# Mutating a minibinder against a DUF3223 domain-containing protein

An arginine in a loop near the target's N terminus is the landmark of this site: it hydrogen-bonds to the binder's backbone while binder side chains gather around it. The target is a DUF3223 domain-containing protein from Actinomycetes, and its partner is a helical minibinder of 66 residues. Every structure and outcome here reflects a computational prediction of the interface, not a laboratory measurement.

Target sequence: MAVTWIGRRRYTTKTAAGDAVRKILHGNPIGTELAGEEFDLVRDLLDMHHEAEEKIGVGVAGIRIAPPQKGKYPGFEVVRTDGSTIDFSYKTCLTTPSLRSQVHNVMQVEIEGEKTAYFESRLAAGTFASDLSGVPLDTADTAVSHFRGPAFAQIADGFAVAEGGWEAIELTPSTDYGLGMFVNRDQADRWRAHWEERAVLGLLTQAENRSRPRA

Starting binder sequence: MEELEKELEEKLKKAPFFQAKSAIMLAQSELARGHKPSDDPEEVRKFAEEFIKKLIKILEKFEKLK

Predicted structure:
């Protein structure tokens, strides 16, 4: 059984995840700008696209249902913060990710504890405001981001080069929770050390985080 | 297991969206550090149960953050 996550939403199969996405795509008129839970699901789906950075570009202002381009059915369209648009395929978002993407996801998991510790330290210190805008933060609406330093992808790609390429990083098979782990736990420790030496974290609101280039 | 999955689903619905995502990743990270991979179906089932239990506890912790 291959569990598939789209953000916080757990699906027992990839087909079930696809059904949920198709319900949004076909349940809204062409031209509808997605809102609420539908936006949140599709926004998280976009992050699963192997070209997510290109699709997001300068930042996401919205996602809407667009007219059919090459087939019979509508698609999703990103509206960027500079007014440009680009479509993306939900089916591509649900395909097997590249090895690089799979490793990036596991790398994020491996340092989530450190990001949580950073969050808690800022809360305890009373320095709990956006590092971008200065607005006070709500714990339910806060993101920890690499936006003030090297992007996560830059740090992760550098580690892969140091280890001898993506093929030198072995992951366990995905199981009931949909994500692998580093097979080599010494390698996982090296990853955390590599990240700790380079990461510069900051706090954003979730809106700031979701509307900016990936960091 | 069925009861744990129902409890998890209820907790995930109530949680702020981004806290739920962080909690999932944190539960995975904590278990990865304390667990060895296995192909044994019973060990995989136990790991899944531990994951769900830990995730519920993390979500409860996050509920208390204000």
């Amino acid at each position: 059984m291959a569990v598939t996550w789209i953000g916080r939403r757990r699906y027992t199969t990839k087909t079930a995840a696809g059904d949920a996405v198709r319900k949004i795509l076909h349940g809204n008129p062409i031209g509808t700008e997605l809102a609420g839970e539908e936006f949140d699901l599709v926004r998280d789906l976009l992050d699963m696209h192997h070209e997510a950075e290109e699709k997001i570009g300068v930042g996401v202002a919205g996602i809407r249902i667009a007219p059919p381009q090459k087939g019979k059915y509508p698609g999703f369209e990103v509206v960027r913060t500079d007014g440009s648009t680009i479509d993306f395929s939900y089916k591509t978002c649900l395909t097997t990710p590249s090895l690089r993407s799979q490793v990036h996801n596991v790398m994020q998991v491996e340092i989530e504890g450190e990001k949580t510790a950073y969050f808690e330290s800022r809360l305890a210190a009373g320095t709990f405001a956006s590092d971008l805008s200065g607005v006070p933060l709500d714990t339910a609406d806060t993101a920890v981001s690499h936006f003030r330093g090297p992007a996560f992808a830059q740090i992760a790609d550098g580690f892969a080069v140091a280890e001898g390429g993506w093929e030198a990083i072995e992951l366990t098979p995905s199981t009931d929770y949909g994500l692998g782990m580093f097979v080599n736990r010494d390698q996982a420790d090296r990853w955390r050390a590599h990240w700790e030496e380079r990461a510069v974290l900051g706090l954003l609101t979730q809106a700031e985080n979701r509307s900016r280039p990936r960091a | 297991m069925e009861e744990l999955e129902k409890e998890l689903e209820e907790k995930l619905k109530k949680a702020p969206f981004f806290q739920a995502k962080s909690a999932i990743m944190l539960a995975q990270s904590e278990l990865a550090r304390g667990h060895k991979p296995s192909d044994d179906p019973e060990e995989v089932r136990k790991f899944a149960e531990e994951f769900i239990k830990k995730l519920i506890k993390i979500l409860e912790k996050f509920e208390k953050l204000k």

That arginine is Arg8. The binder's second helix supplies most of the interface, running from the target's Arg8, Asp40 and Asp44 along the target helix bearing Val109 and Glu112. The binder's third helix meets a target loop at Tyr177. Each round mutates the best design so far, called the reference, and is compared with it.

## Round 1: K13A

The interaction made by the K13A variant is predicted to keep about the strength of the reference. Lys13, in the binder's first helix, only grazes the target's Arg8, and alanine does the same. The long, charged side chain seems to contribute little, and the starting design remains the reference.

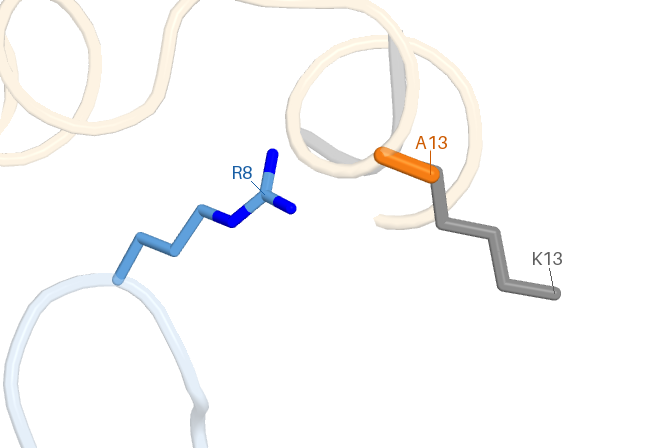
K13A, with the old side chain in gray, the new one in orange and the target's Arg8 in blue. Only one of the repeated predictions is pictured each time, with dashes for its possible hydrogen bonds; the text goes by what most predictions agree on, which may be fewer bonds.

## Round 2: A15Y and S22R

When A15Y and S22R are introduced, the modelled complex is weaker. In the reference, the binder's loop residue Ala15 makes a backbone hydrogen bond to the target's Arg8, and Ser22, in the second helix, hydrogen-bonds to the target's Glu112. The variant cannot be placed reliably, so its contacts are unknown. Both replacements are much larger and might crowd the interface, but neither can be blamed alone. Both are dropped.

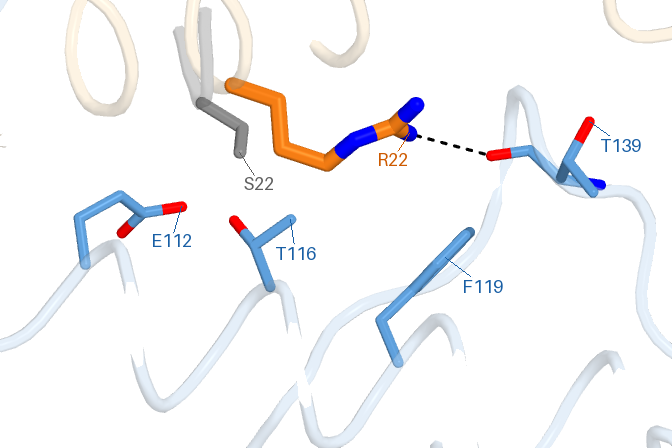
S22R beside the target's Glu112, Thr116, Phe119 and Thr139.

## Round 3: Q19L

The computed outcome of Q19L is an essentially unchanged complex. Gln19, in the binder's second helix, rests against the target's Ala140, whereas leucine meets Phe119, a natural hydrophobic partner. The binder's Phe18 also moves to Phe119, leaving the target's Gln206 and Arg210. Binder Ser22 gains a hydrogen bond to target Thr116, while binder Lys21 loses contact with Arg8. These exchanges may cancel out, and the mutation is not kept.

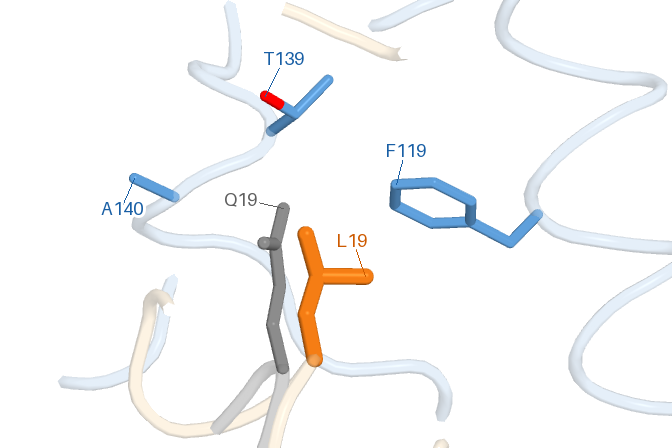
Q19L with the target's Phe119, Thr139 and Ala140.

## Round 4: M25Q

Binding after M25Q is predicted to be reduced. Met25, midway along the binder's second helix, lies across the target's Gln108, Val109 and Glu112. Glutamine retains only Glu112, and the binder's Arg33 no longer rests against the target's Arg192. Glutamine has similar reach but a polar tip, which suggests that this spot prefers a nonpolar chain. Met25 stays.

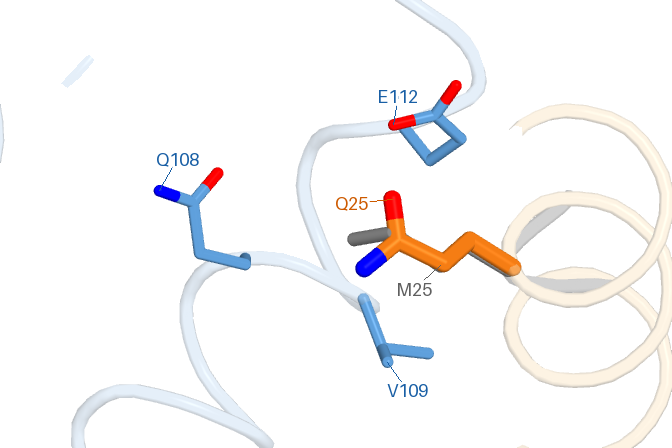
M25Q facing the target's Gln108, Val109 and Glu112.

## Round 5: K13Y

As a result of K13Y, predicted affinity holds roughly steady. Where the binder's lysine skims the target's Arg8, tyrosine lies against Arg9. Elsewhere, binder Phe18 trades target Arg210 for Thr142, and binder Gln19 and Lys21 lose their respective contacts with target Ala140 and Arg8. Position 13 appears indifferent to both a small side chain and an aromatic one, and the reference stands.

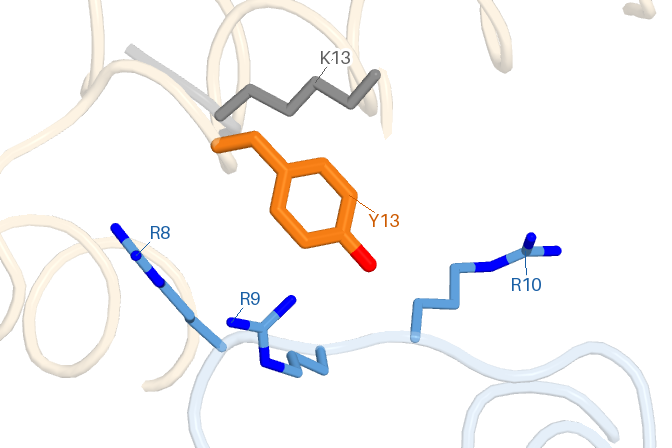
K13Y near the target's Arg8, Arg9 and Arg10.

## Round 6: F17H and F47L

Against the target, F17H with F47L makes for a far better predicted binder. Phe17, at the start of the binder's second helix, touches the target's Arg8, Asp40 and Asp44. Histidine gives up Arg8, stays against Asp40 and hydrogen-bonds to Asp44. A ring that can donate a hydrogen bond plausibly suits this acidic patch better than a nonpolar one.

In the binder's third helix, Leu47 keeps phenylalanine's contact with target Tyr177 but loses Met181. Binder Gln28 gains a hydrogen bond to the Tyr177 backbone, and binder Leu31 also reaches that tyrosine. The target's Arg210 loses contact with binder Phe18 and is no longer near the like charge of binder Lys21. The credit cannot be divided between the mutations, and both enter the new reference.

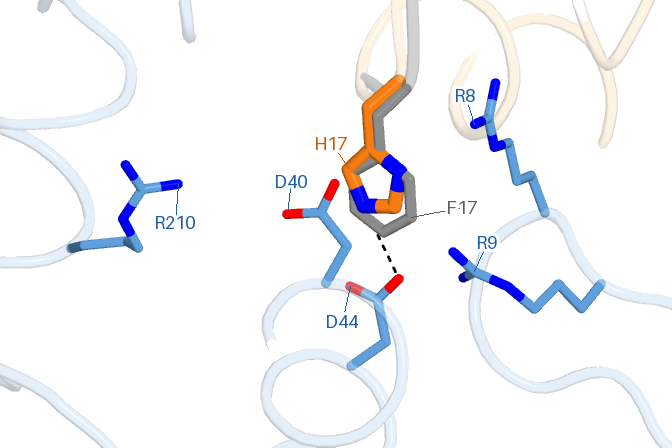
F17H among the target's Arg8, Asp40, Asp44 and Arg210.

## Round 7: F51V

The interaction made by the F51V variant loses predicted strength against the reference. Phe51, in the binder's third helix, spans the target's Trp5 and Tyr177. Valine reaches only Tyr177, and the binder's Leu31 loses that tyrosine. A short, branched side chain probably cannot fill the space between these aromatic residues, so Phe51 is retained.

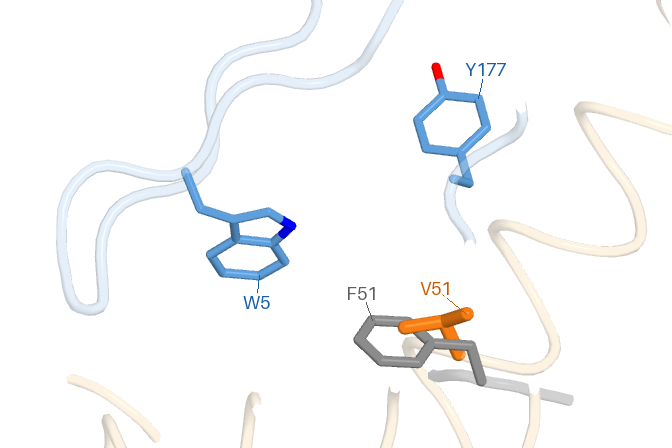
F51V with the target's Trp5 and Tyr177.

## Round 8: S22N

When S22N is introduced, the modelled complex is tighter. The binder's Ser22 hydrogen-bonds to the target's Glu112, whereas asparagine only brushes Glu112 and Thr142. The binder's Gln19 also loses a hydrogen bond to the backbone of target Thr139. These contacts do not explain the gain. Asn22 joins His17 and Leu47 in the reference.

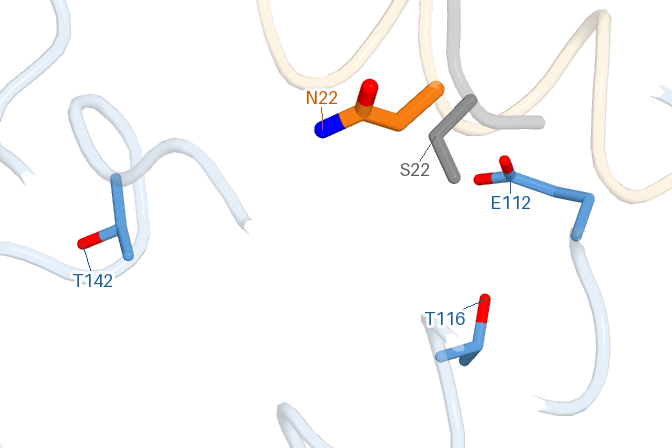
S22N near the target's Glu112, Thr116 and Thr142.

## Round 9: H17F and L31F

The computed outcome of H17F with L31F is a greatly destabilized complex. Restoring the binder's Phe17 recovers contact with target Arg8 and keeps Asp40, but removes the hydrogen bond to Asp44. Further along the second helix, position 31 switches from the target's Leu179 to Tyr177.

Other contacts appear, including a salt bridge from binder Glu5 to target Arg10, while binder Leu65 leaves target Thr139. The missing hydrogen bond is a plausible cause, though the bulkier Phe31 may contribute. Neither mutation is kept.

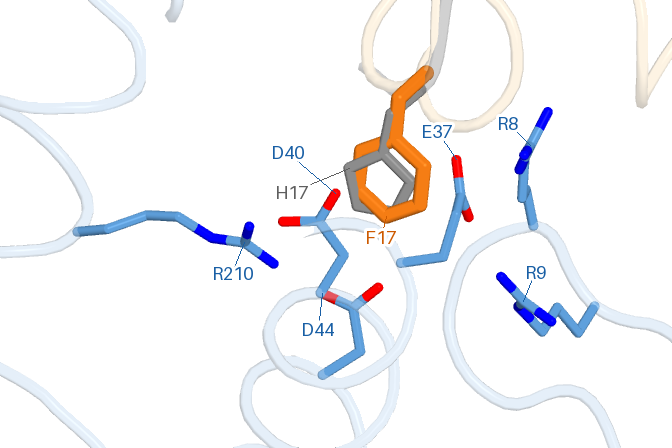
H17F with the target's Arg8, Glu37, Asp40 and Asp44.

## Round 10: H17F and M25Y

Binding after H17F and M25Y is predicted to be sharply reduced. The binder's Phe17 again touches target Arg8 and Asp40 without bonding to Asp44. Binder Tyr25 keeps target Glu112 but loses Gln108 and Val109, perhaps because a rigid ring follows this surface less well than flexible methionine. The salt bridge from binder Glu5 to target Arg10 reappears. Either mutation could account for the decline, and both are discarded.

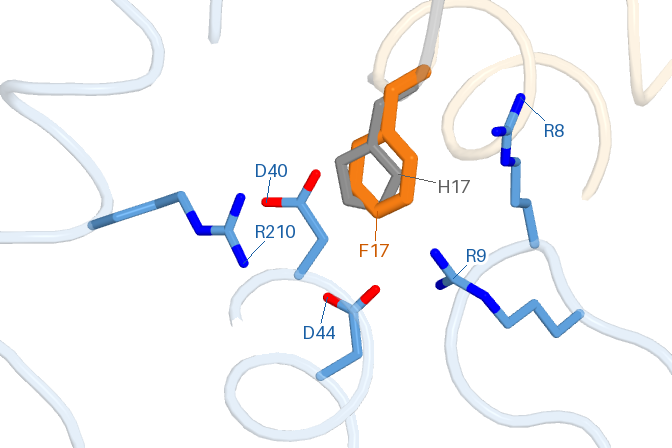
H17F beside the target's Arg8, Arg9, Asp40 and Asp44.

## Round 11: M1L and F18H

As a result of M1L and F18H, predicted affinity decreases. The binder's first residue makes no lasting target contact as methionine or leucine. At position 18, in the second helix, both rings lie against the target's Gln206. The contacts therefore leave the loss unexplained. Histidine's greater polarity may matter, but its effect is not isolated, and the reference is unchanged.

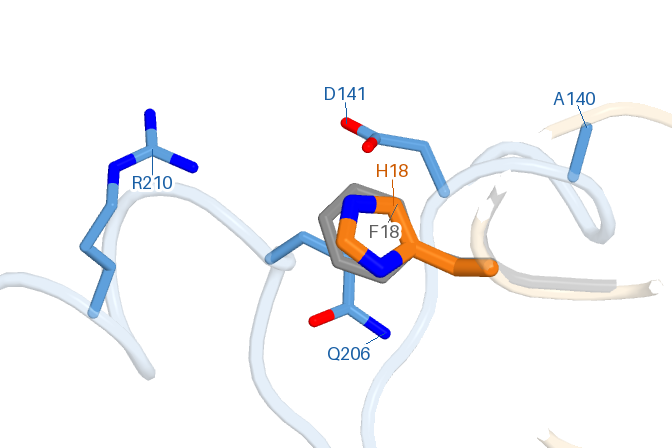
F18H with the target's Ala140, Asp141, Gln206 and Arg210.

## Round 12: Q19S and P37D

Against the target, Q19S with P37D makes for a far worse predicted binder. The binder's Gln19 touches target Ala140, while Pro37, in the loop after the second helix, nestles against target Thr172, Met181, Val183 and Arg185. Neither replacement maintains a target contact.

The binder shifts, its Arg33 losing a hydrogen bond to the backbone of target Glu110 as its Glu5 pairs with target Arg10. Charged aspartate may fit poorly on proline's partly hydrophobic patch, although shortening residue 19 could also matter. Both mutations are dropped.

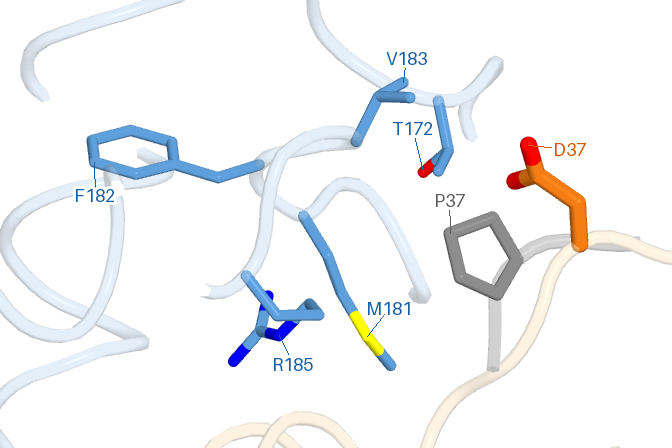
P37D near the target's Thr172, Met181, Val183 and Arg185.

## Round 13: P37G

The interaction made by the P37G variant is predicted to lose strength against the reference. Glycine in this binder loop only skims the target's Thr172 and Met181 and gives up Val183 and Arg185. This single mutation suggests that proline itself contributes, through its nonpolar ring, its stiffening of the loop, or both. Pro37 stays.

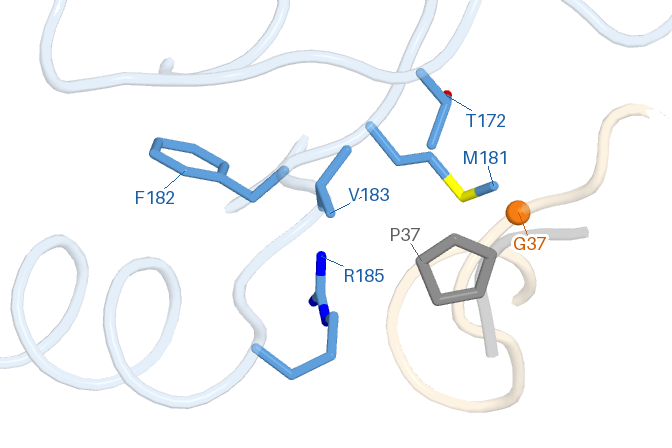
P37G with the target's Thr172, Met181, Val183 and Arg185.

## Round 14: E5M

When E5M is introduced, the modelled complex is about as tight as before. Glu5, in the binder's first helix, has only glancing contact with target Arg10 in this reference, as does methionine. The negative charge seems dispensable, consistent with its salt bridge failing to rescue earlier variants. The mutation is not carried forward.

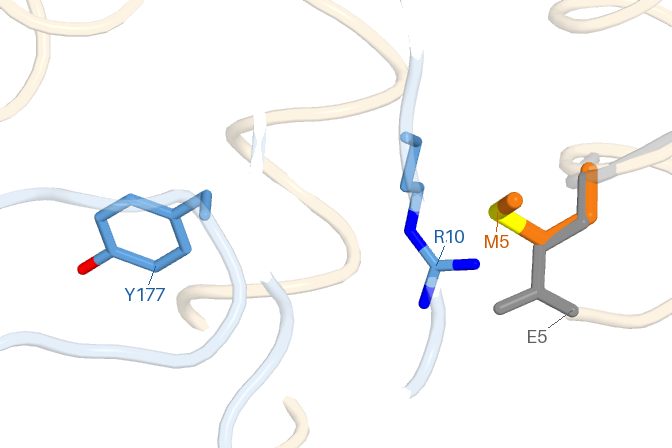
E5M with the target's Arg10 and Tyr177.

## Round 15: H17N

The computed outcome of H17N is a strongly destabilized complex. The binder's His17 lies against target Asp40 and hydrogen-bonds to Asp44, but the variant has no dependable placement for comparison. Asparagine can also donate hydrogen bonds, so polarity alone seems insufficient, and histidine's reach or ring shape may matter too. His17 is retained.

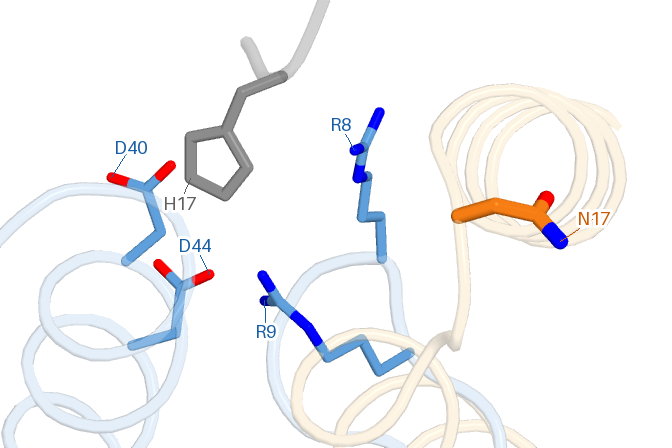
H17N, laid onto the reference's pose, with the target's Arg8, Arg9, Asp40 and Asp44.

## The resulting design

The best design is that of round 8, carrying F17H, S22N and F47L. It is predicted to bind far better than the start, and its interface is modelled with confidence.

Final binder sequence: MEELEKELEEKLKKAPHFQAKNAIMLAQSELARGHKPSDDPEEVRKLAEEFIKKLIKILEKFEKLK

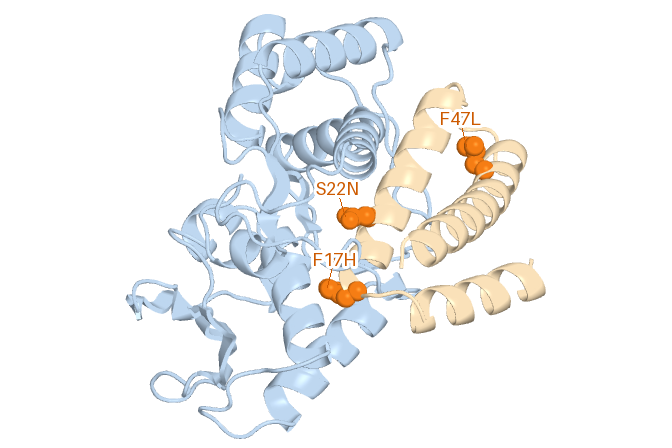
The whole final complex, with the target pale blue, the binder pale orange and the side chains changed by F17H, S22N and F47L as orange spheres.

## What this target wants from a binder

The predictions favor histidine at binder position 17, facing the target's Asp40 and Asp44. They also favor nonpolar side chains of the appropriate shape: flexible Met25 over target Val109, compact Pro37 against target Met181 and Val183, and aromatic Phe51 between target Trp5 and Tyr177. Asparagine is preferred to serine at 22 for unclear reasons, while support for the binder's Leu47 and Phe18 comes only from paired mutations.

The final model also retains backbone hydrogen bonds from binder Leu12 and Ala15 to target Arg8, and salt bridges from binder Lys21 and Arg33 to target Asp44 and Glu114, respectively, though no round isolates their value. Binder positions 5 and 13 appear tolerant, and 19 accepts leucine.

The predictions argue against asparagine at 17, glutamine at 25, glycine at 37 and valine at 51. On the less direct evidence of paired mutations, they also discourage phenylalanine at 17, arginine at 22, tyrosine at 25 and aspartate at 37.